The target was an HPt domain-containing protein from an unclassified Christiangramia.

Target sequence: MLKSPNLDYIKQLSGGDKDFERKIITIIKKELPVEIQSYKKNISAREFEKAAENIHKIKHKIGIFQMEEAYKLAIDYEEALREKEDRYKEKFEIYLGQLKSFVESCEI

Starting nanobody (VHH), numbered sequentially along the chain: EVQLVESGGGLVQAGGSLRLSCVASGIIDESSLKAWYRQPPGNERDWVATIEGGETSYADSVKGRFTVSRDNAKNTLYLQMNSLEPEDTATYYCWDFSDQIWGQGTLVTVSS

Structure prediction before any mutation:
Amino acid sequence: MLKSPNLDYIKQLSGGDKDFERKIITIIKKELPVEIQSYKKNISAREFEKAAENIHKIKHKIGIFQMEEAYKLAIDYEEALREKEDRYKEKFEIYLGQLKSFVESCEI
Amino acid sequence: EVQLVESGGGLVQAGGSLRLSCVASGIIDESSLKAWYRQPPGNERDWVATIEGGETSYADSVKGRFTVSRDNAKNTLYLQMNSLEPEDTATYYCWDFSDQIWGQGTLVTVSS
């Protein structure tokens, strides 16, 4: 089932504790911009192994927000990058924009 | 790649104590938010405690009885459980935020 990014998993992890939810969101707001910037630098320089490491970390954030189709693609993209192929780049970056926008919209 | 393995569970009488350990294999972010959860029989997994750096937080049901701590040299997260009650009976899991990974669990049974 295709779902928009959401906070349902984070709410499940927190058991309803709002401070815990805010802590998770705060960490993601700090980490994601750095990871995106690093990814863009590495992919443009064709540093595919480093880009794969970036995707690995970003994929976990994709999963936290239950972006199921994006998560499946991120697995494939990470593997392709470790094989020095950048297939899936265009589609992945569309999802990355969606993730970035969602995280920016989250209130703390 | 990274695995978390819990240990230290077992059978203990009410009022007793246990210390659980969670050992990470592989490279793990030492500063990452880490947590203990528990799943009572037939119930959902509940948050128990968190640690990030030196800051800790606890669910109301365990405050004052449980203490989470970390030994970075051993890549080990601990949960000291004191004044155990039958309601504490559960499978206990550790969790790491950065790698989004769960351990396999260790069973704690608290008898009356």

All structures and binding outcomes described here were predicted, with no experimental measurement behind them.

## Mutant 1: position 55

Changing glutamate 55 to aspartate in the binder's CDR2 left predicted binding essentially unchanged, and the parent sequence was retained. Glu55 had formed a salt bridge with target Lys23, whereas the shorter Asp55 made no consistent contact. The bridge therefore appeared to contribute little.

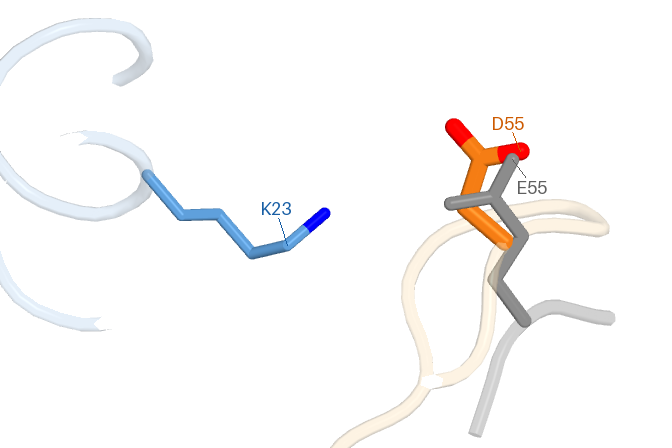
Glutamate 55 to aspartate beside target Lys23, with the old side chain in gray, the new one in orange and the target in blue. The close-ups each come from a single predicted structure, whose polar contacts are dashed; the discussion ignores those that don't recur across predictions.

## Mutant 2: position 52

Glutamate 52 to proline, also in CDR2, was predicted to impair binding and was discarded. Glu52 had formed its own salt bridge with target Lys23, and the mutant could not be placed reliably on the target. Proline both removes the charge and constrains the backbone, and either effect could have been responsible.

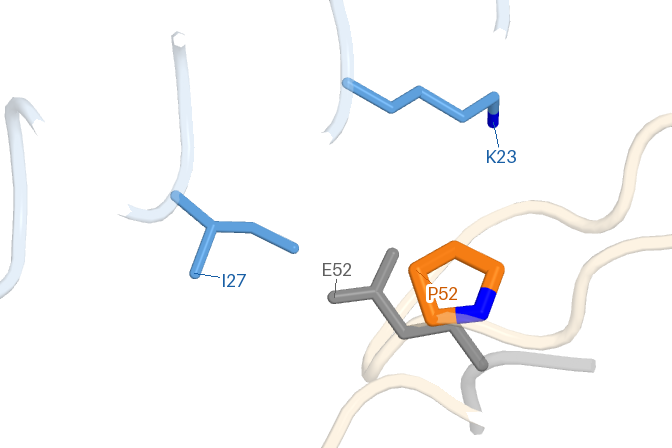
Glutamate 52 to proline, with target Lys23 and Ile27.

## Mutant 3: position 100

Editing glutamine 100 to valine in CDR3 made the nanobody far less likely to bind, by the model, so the parent sequence stood. Gln100 had rested against target His60 and Ile64, but no dependable binding mode emerged with valine. A purely nonpolar side chain may have been a poor partner for the polar histidine.

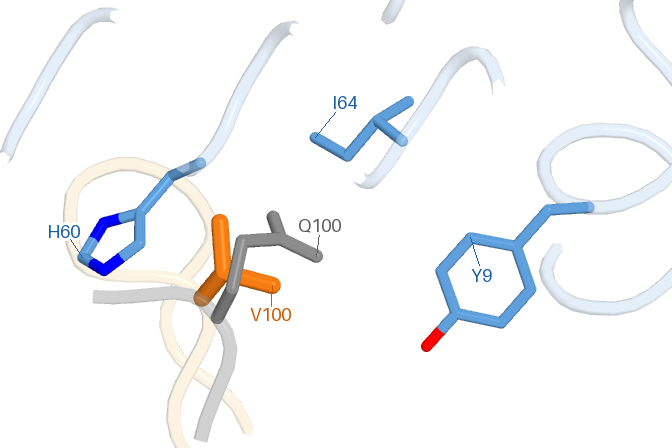
Glutamine 100 to valine, with target Tyr9, His60 and Ile64.

## Mutant 4: position 97

The CDR3 edit of phenylalanine 97 to glycine was predicted to impair binding severely and was dropped. The ring had covered a hydrophobic patch formed by target Ile24, Ile27, Ile28 and Ile64, and without it the arrangement of the complex became uncertain. Glycine presumably left this patch uncovered, and may also have loosened the loop.

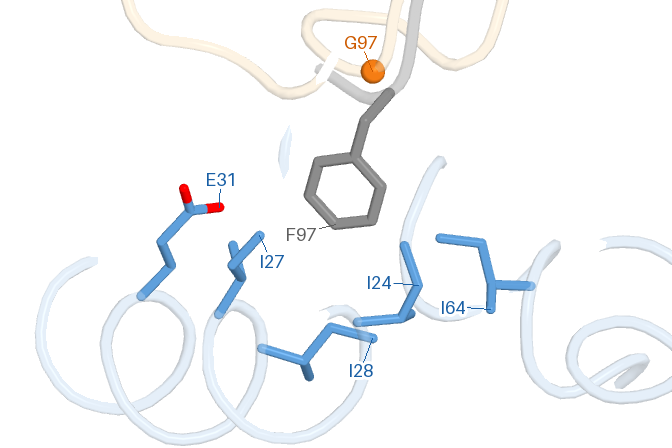
Phenylalanine 97 to glycine, overlaid on the parent's pose, with target Ile24, Ile27, Ile28, Glu31 and Ile64.

## Mutant 5: position 99

Aspartate 99 to phenylalanine, in CDR3, made binding less likely in the model and was not kept. Asp99 had only grazed target His56 and His60, yet the mutant had no well-defined position on the target. Such light contacts explained little, although the histidines may have favored an acidic neighbor over an aromatic one.

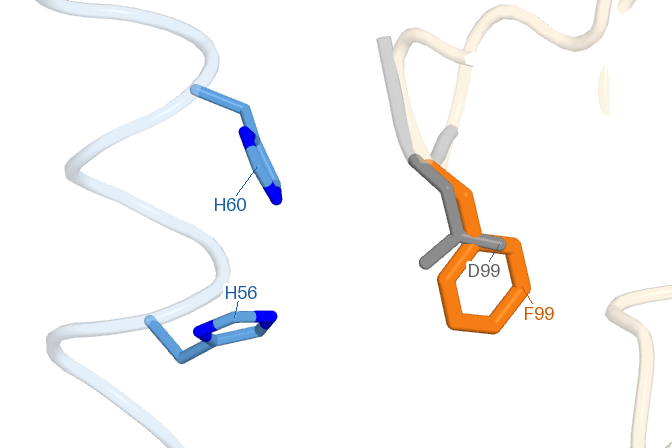
Aspartate 99 to phenylalanine, with target His56 and His60.

## Mutant 6: position 99

Changing aspartate 99 to lysine was predicted to impair binding greatly, and the parent sequence was retained. The marginal contacts with target His56 and His60 gave way to a complex that could not be modelled with confidence. Histidines can donate hydrogen bonds and sometimes carry positive charge, so a cation was plausibly even less suitable here than a neutral ring.

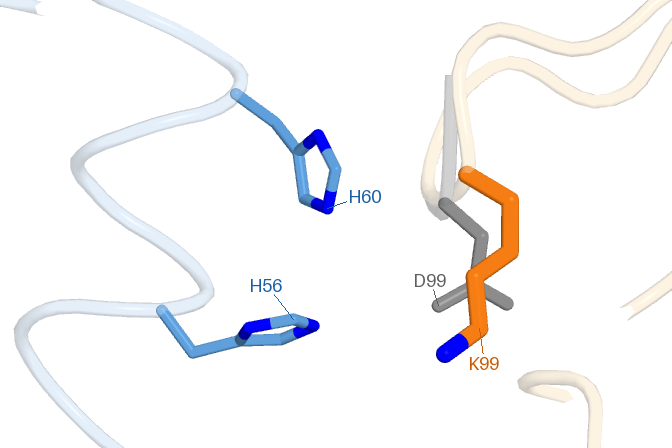
Aspartate 99 to lysine, with target His56 and His60.

## Mutant 7: position 99

Aspartate 99 to glutamate was predicted to improve binding, and this mutant became the parent sequence. Where Asp99 had merely brushed the target's histidines, Glu99 formed a hydrogen bond to His56 and another, through its backbone, to His60. The extra methylene probably brought the carboxylate within reach of His56 while preserving the negative charge that phenylalanine and lysine lacked.

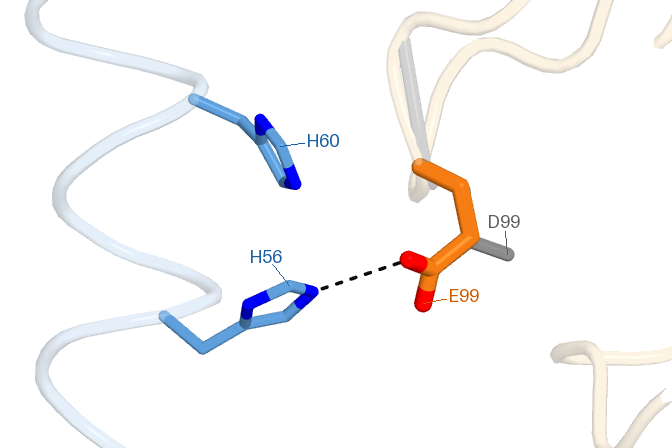
Aspartate 99 to glutamate, with target His56 and His60.

## Mutant 8: position 98

With serine 98 changed to arginine in CDR3, the nanobody was less likely to bind, by the model, and the edit was set aside. Ser98 had made only glancing contact with target His60, while Arg98 formed a salt bridge with target Glu31. This gain did not explain the outcome; desolvating and ordering the long side chain may have cost more than the bridge returned.

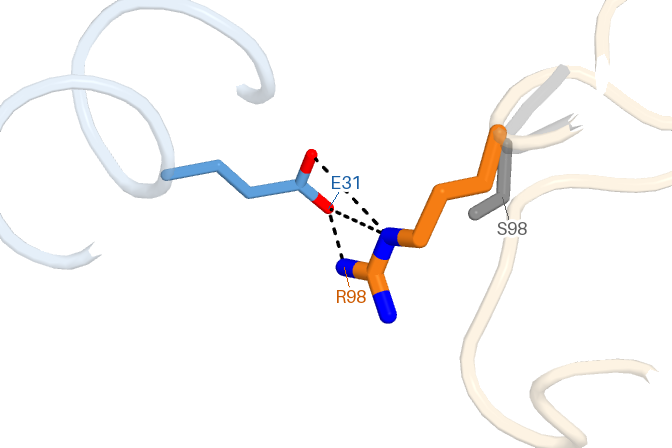
Serine 98 to arginine, with target Glu31.

## Mutant 9: position 33

Leucine 33 to valine, in CDR1, was predicted to impair binding sharply and was rejected. Leu33 had lain against target Phe20, Lys23 and Ile27, whereas Val33 touched only Ile24. Binder Trp47 also lost contact with target Phe20, as did binder Glu52 with target Ile27. Shortening this one side chain thus seemed to disturb the fit more widely along the target helix.

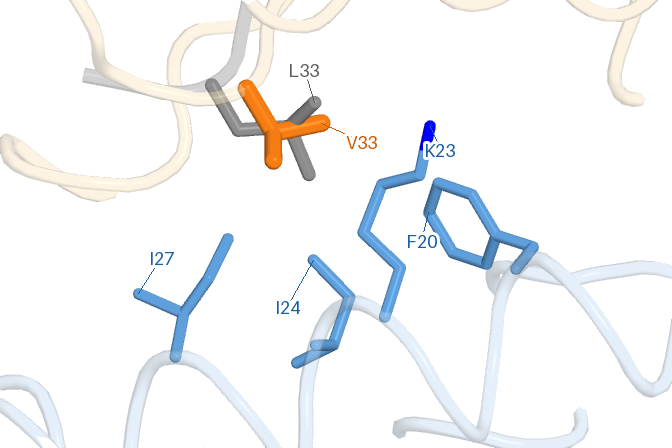
Leucine 33 to valine, with target Phe20, Lys23, Ile24 and Ile27.

## Mutant 10: position 97

Editing phenylalanine 97 to isoleucine made binding far less likely in the model, so Phe97 stayed. In the parent sequence the ring contacted target Ile27, Ile28 and Ile64, but the mutant gave no reliable complex. Hydrophobicity alone was apparently insufficient, and the patch may have required the reach and broad face of the ring.

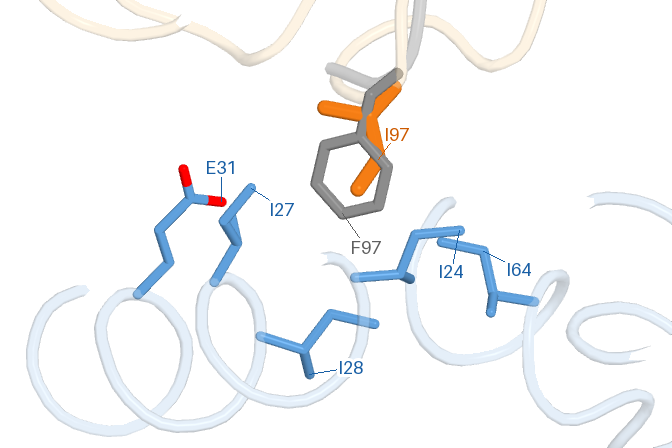
Phenylalanine 97 to isoleucine, with target Ile24, Ile27, Ile28, Glu31 and Ile64.

## Mutant 11: position 100

Glutamine 100 to tryptophan was predicted to impair binding heavily and was not adopted. Trp100 kept the contacts with target His60 and Ile64 and added Tyr9 and Leu13, while binder Ser98 gained a backbone hydrogen bond to target His60. Binder Trp95, however, lost its contact with target Leu13. The new indole may have displaced an interaction worth more than all those it added.

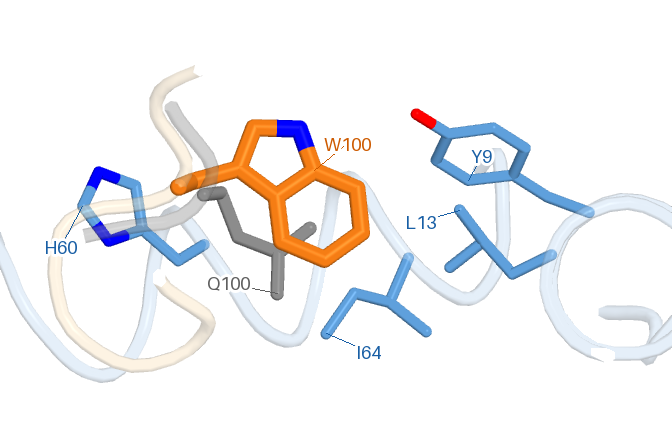
Glutamine 100 to tryptophan, with target Tyr9, Leu13, His60 and Ile64.

## Mutant 12: position 95

By the model, changing tryptophan 95 to isoleucine in CDR3 left the nanobody much less likely to bind, and the edit was discarded. Trp95 had pressed against target Leu13, and its replacement left the binding mode unresolved. The smaller aliphatic side chain probably could not fill the space occupied by the indole.

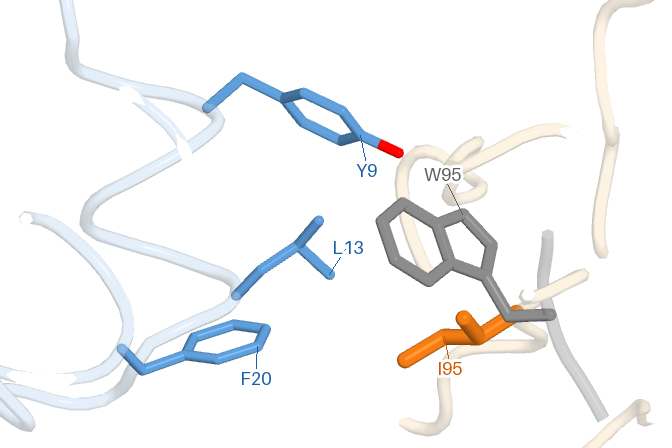
Tryptophan 95 to isoleucine, with target Tyr9, Leu13 and Phe20.

## Mutant 13: position 95

Tryptophan 95 to valine was predicted to impair binding severely, leaving the parent sequence in place. Again, no trustworthy complex replaced the one in which Trp95 met target Leu13. Together, the two substitutions suggested that a large aromatic group mattered here, whether for covering the leucine or for supporting CDR3.

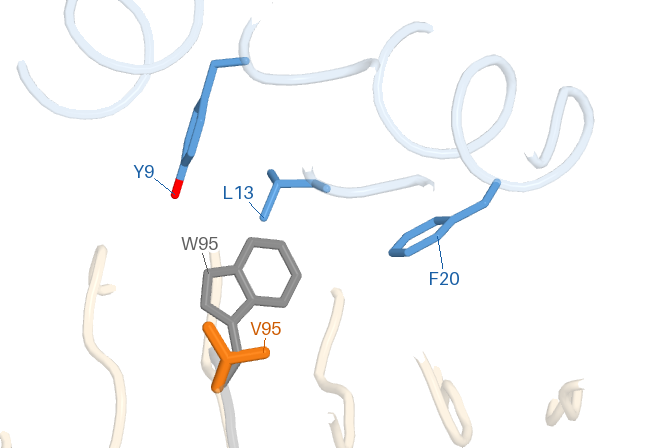
Tryptophan 95 to valine, overlaid on the parent's pose, with target Tyr9, Leu13 and Phe20.

## Mutant 14: position 33

The edit of leucine 33 to tryptophan made binding far less likely in the model and was dropped. Leu33 had fitted against target Phe20, Lys23 and Ile27, whereas the mutant could not be positioned with confidence. Since both a smaller and a larger hydrophobic residue fared badly, this site appeared to select for size and shape.

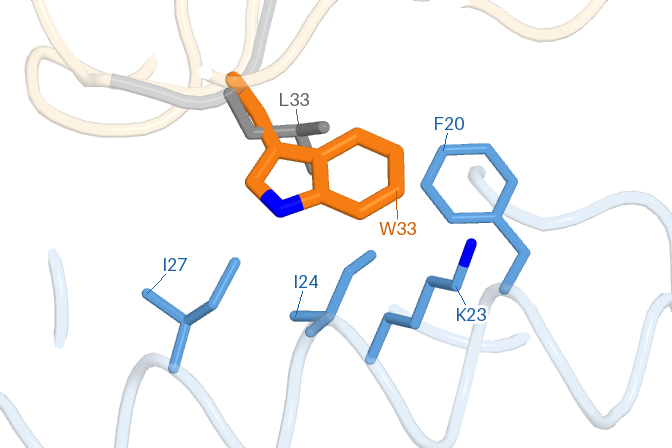
Leucine 33 to tryptophan, with target Phe20, Lys23, Ile24 and Ile27.

## Mutant 15: position 57

Serine 57 to leucine, in CDR2, made the nanobody more likely to bind, by the model, and joined Glu99 in the parent sequence. Ser57 had no persistent contact, but Leu57 reached target Asp19, Phe20 and Lys23. It probably extended the hydrophobic cluster around target Phe20, which binder Leu33, Trp47 and Thr50 had contacted from the start.

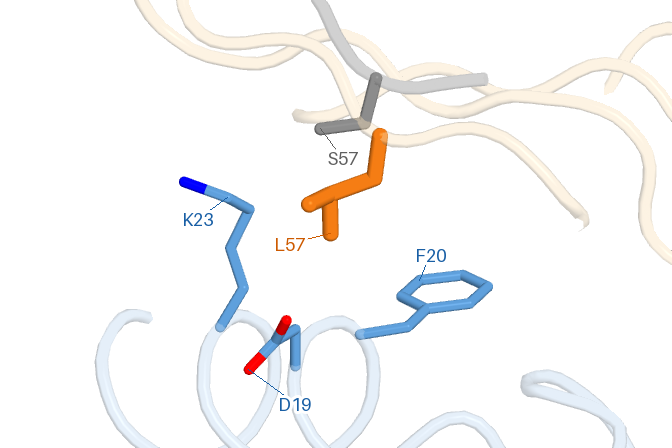
Serine 57 to leucine, with target Asp19, Phe20 and Lys23.

## Mutant 16: position 55

Changing glutamate 55 to tryptophan was predicted to improve binding, and the edit was carried forward. The salt bridge to target Lys23 gave way to packing against the same residue. Meanwhile, binder Leu33 lost contact with target Lys23 and Ile24, and binder Leu57 with target Lys23. The aspartate mutant had already suggested that this bridge was dispensable, and an indole lying against the lysine's long side chain may have made better use of the position.

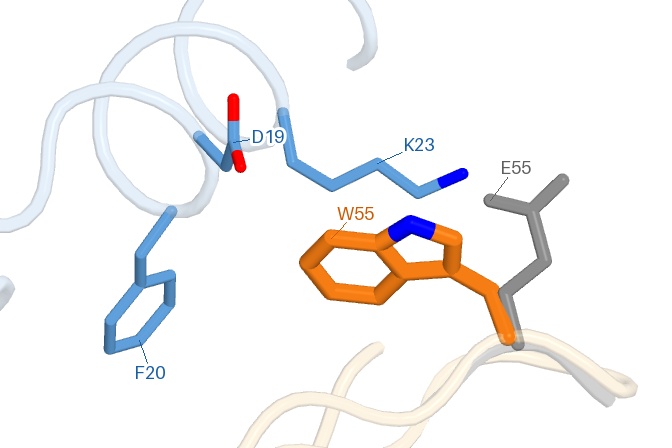
Glutamate 55 to tryptophan, with target Asp19, Phe20 and Lys23.

## Mutant 17: position 57

Leucine 57 to tyrosine was predicted to impair binding greatly, so Leu57 was retained. Leucine had contacted target Asp19 and Phe20, while tyrosine kept Asp19 but exchanged Phe20 for Lys23. Neither serine nor tyrosine engaged Phe20, which suggested that leucine owed its advantage to this nonpolar contact.

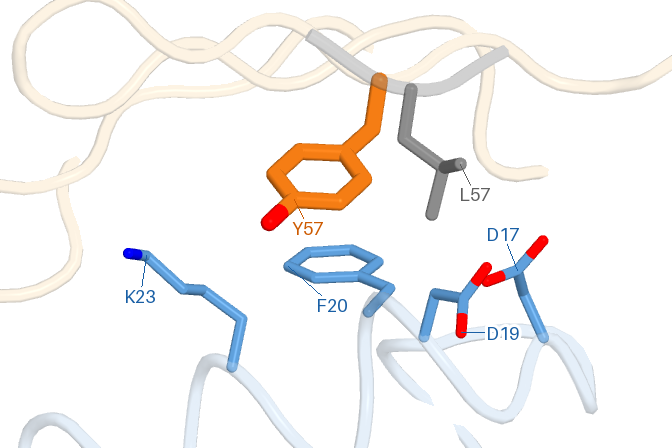
Leucine 57 to tyrosine, with target Asp17, Asp19, Phe20 and Lys23.

## Mutant 18: position 100

With glutamine 100 changed to threonine, the nanobody was about as likely to bind as before, by the model, and the parent sequence kept Gln100. Thr100 preserved the contacts with target His60 and Ile64 and added a hydrogen bond to His60. Its contrast with the similarly shaped valine pointed to a need for polarity, although the two edits were made in different parent sequences.

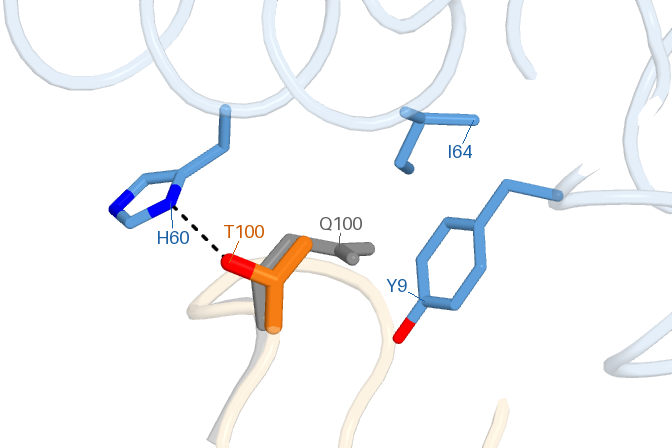
Glutamine 100 to threonine, with target Tyr9, His60 and Ile64.

## Mutant 19: position 97

Phenylalanine 97 to valine was predicted to impair binding sharply and was rejected. Phe97 had spanned target Ile27, Ile28 and Ile64, whereas the mutant's placement was uncertain. Like glycine and isoleucine, valine probably offered too little surface to cover this patch.

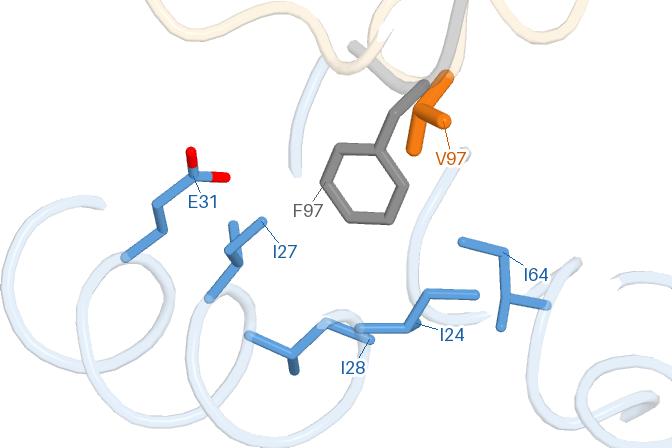
Phenylalanine 97 to valine, overlaid on the parent's pose, with target Ile24, Ile27, Ile28, Glu31 and Ile64.

## The resulting design

The best design overall was mutant 16, which combined aspartate 99 to glutamate, serine 57 to leucine and glutamate 55 to tryptophan. By the model, it was far more likely to bind than the starting nanobody, and its interface was predicted with confidence.

Final sequence: EVQLVESGGGLVQAGGSLRLSCVASGIIDESSLKAWYRQPPGNERDWVATIEGGWTLYADSVKGRFTVSRDNAKNTLYLQMNSLEPEDTATYYCWDFSEQIWGQGTLVTVSS

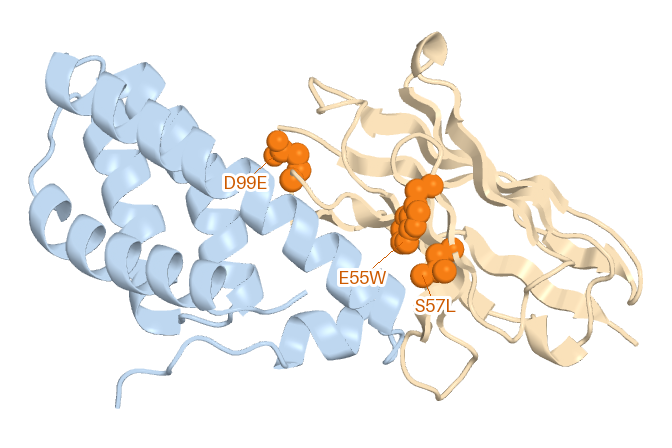
The whole final complex, with the target in pale blue, the binder in pale orange and the side chains that differ from the start as orange spheres.

The predictions favored a binder that fitted the target's hydrophobic helical surfaces closely. This meant a large aromatic residue at position 95 (Trp) against target Leu13, an aromatic ring at 97 (Phe) over target Ile27, Ile28 and Ile64, and leucines at 33 and 57 beside target Phe20. The binder's Tyr37 and Trp102 also contacted Leu13, and its Trp47 and Thr50 contacted Phe20, but these positions were never varied.

Around this core, the predictions favored glutamate at 99 for the target's His56 and His60, a modestly sized polar residue such as glutamine or threonine at 100, and glutamate at 52 with tryptophan at 55 for target Lys23. They disfavored smaller, nonaromatic residues at 95 and 97, valine or tryptophan at 33 and 100, tyrosine at 57, proline at 52, phenylalanine at 99, and positive charge at 98 or 99. Additional contacts did not by themselves improve predicted binding, particularly when existing packing on target Leu13 or Phe20 was lost.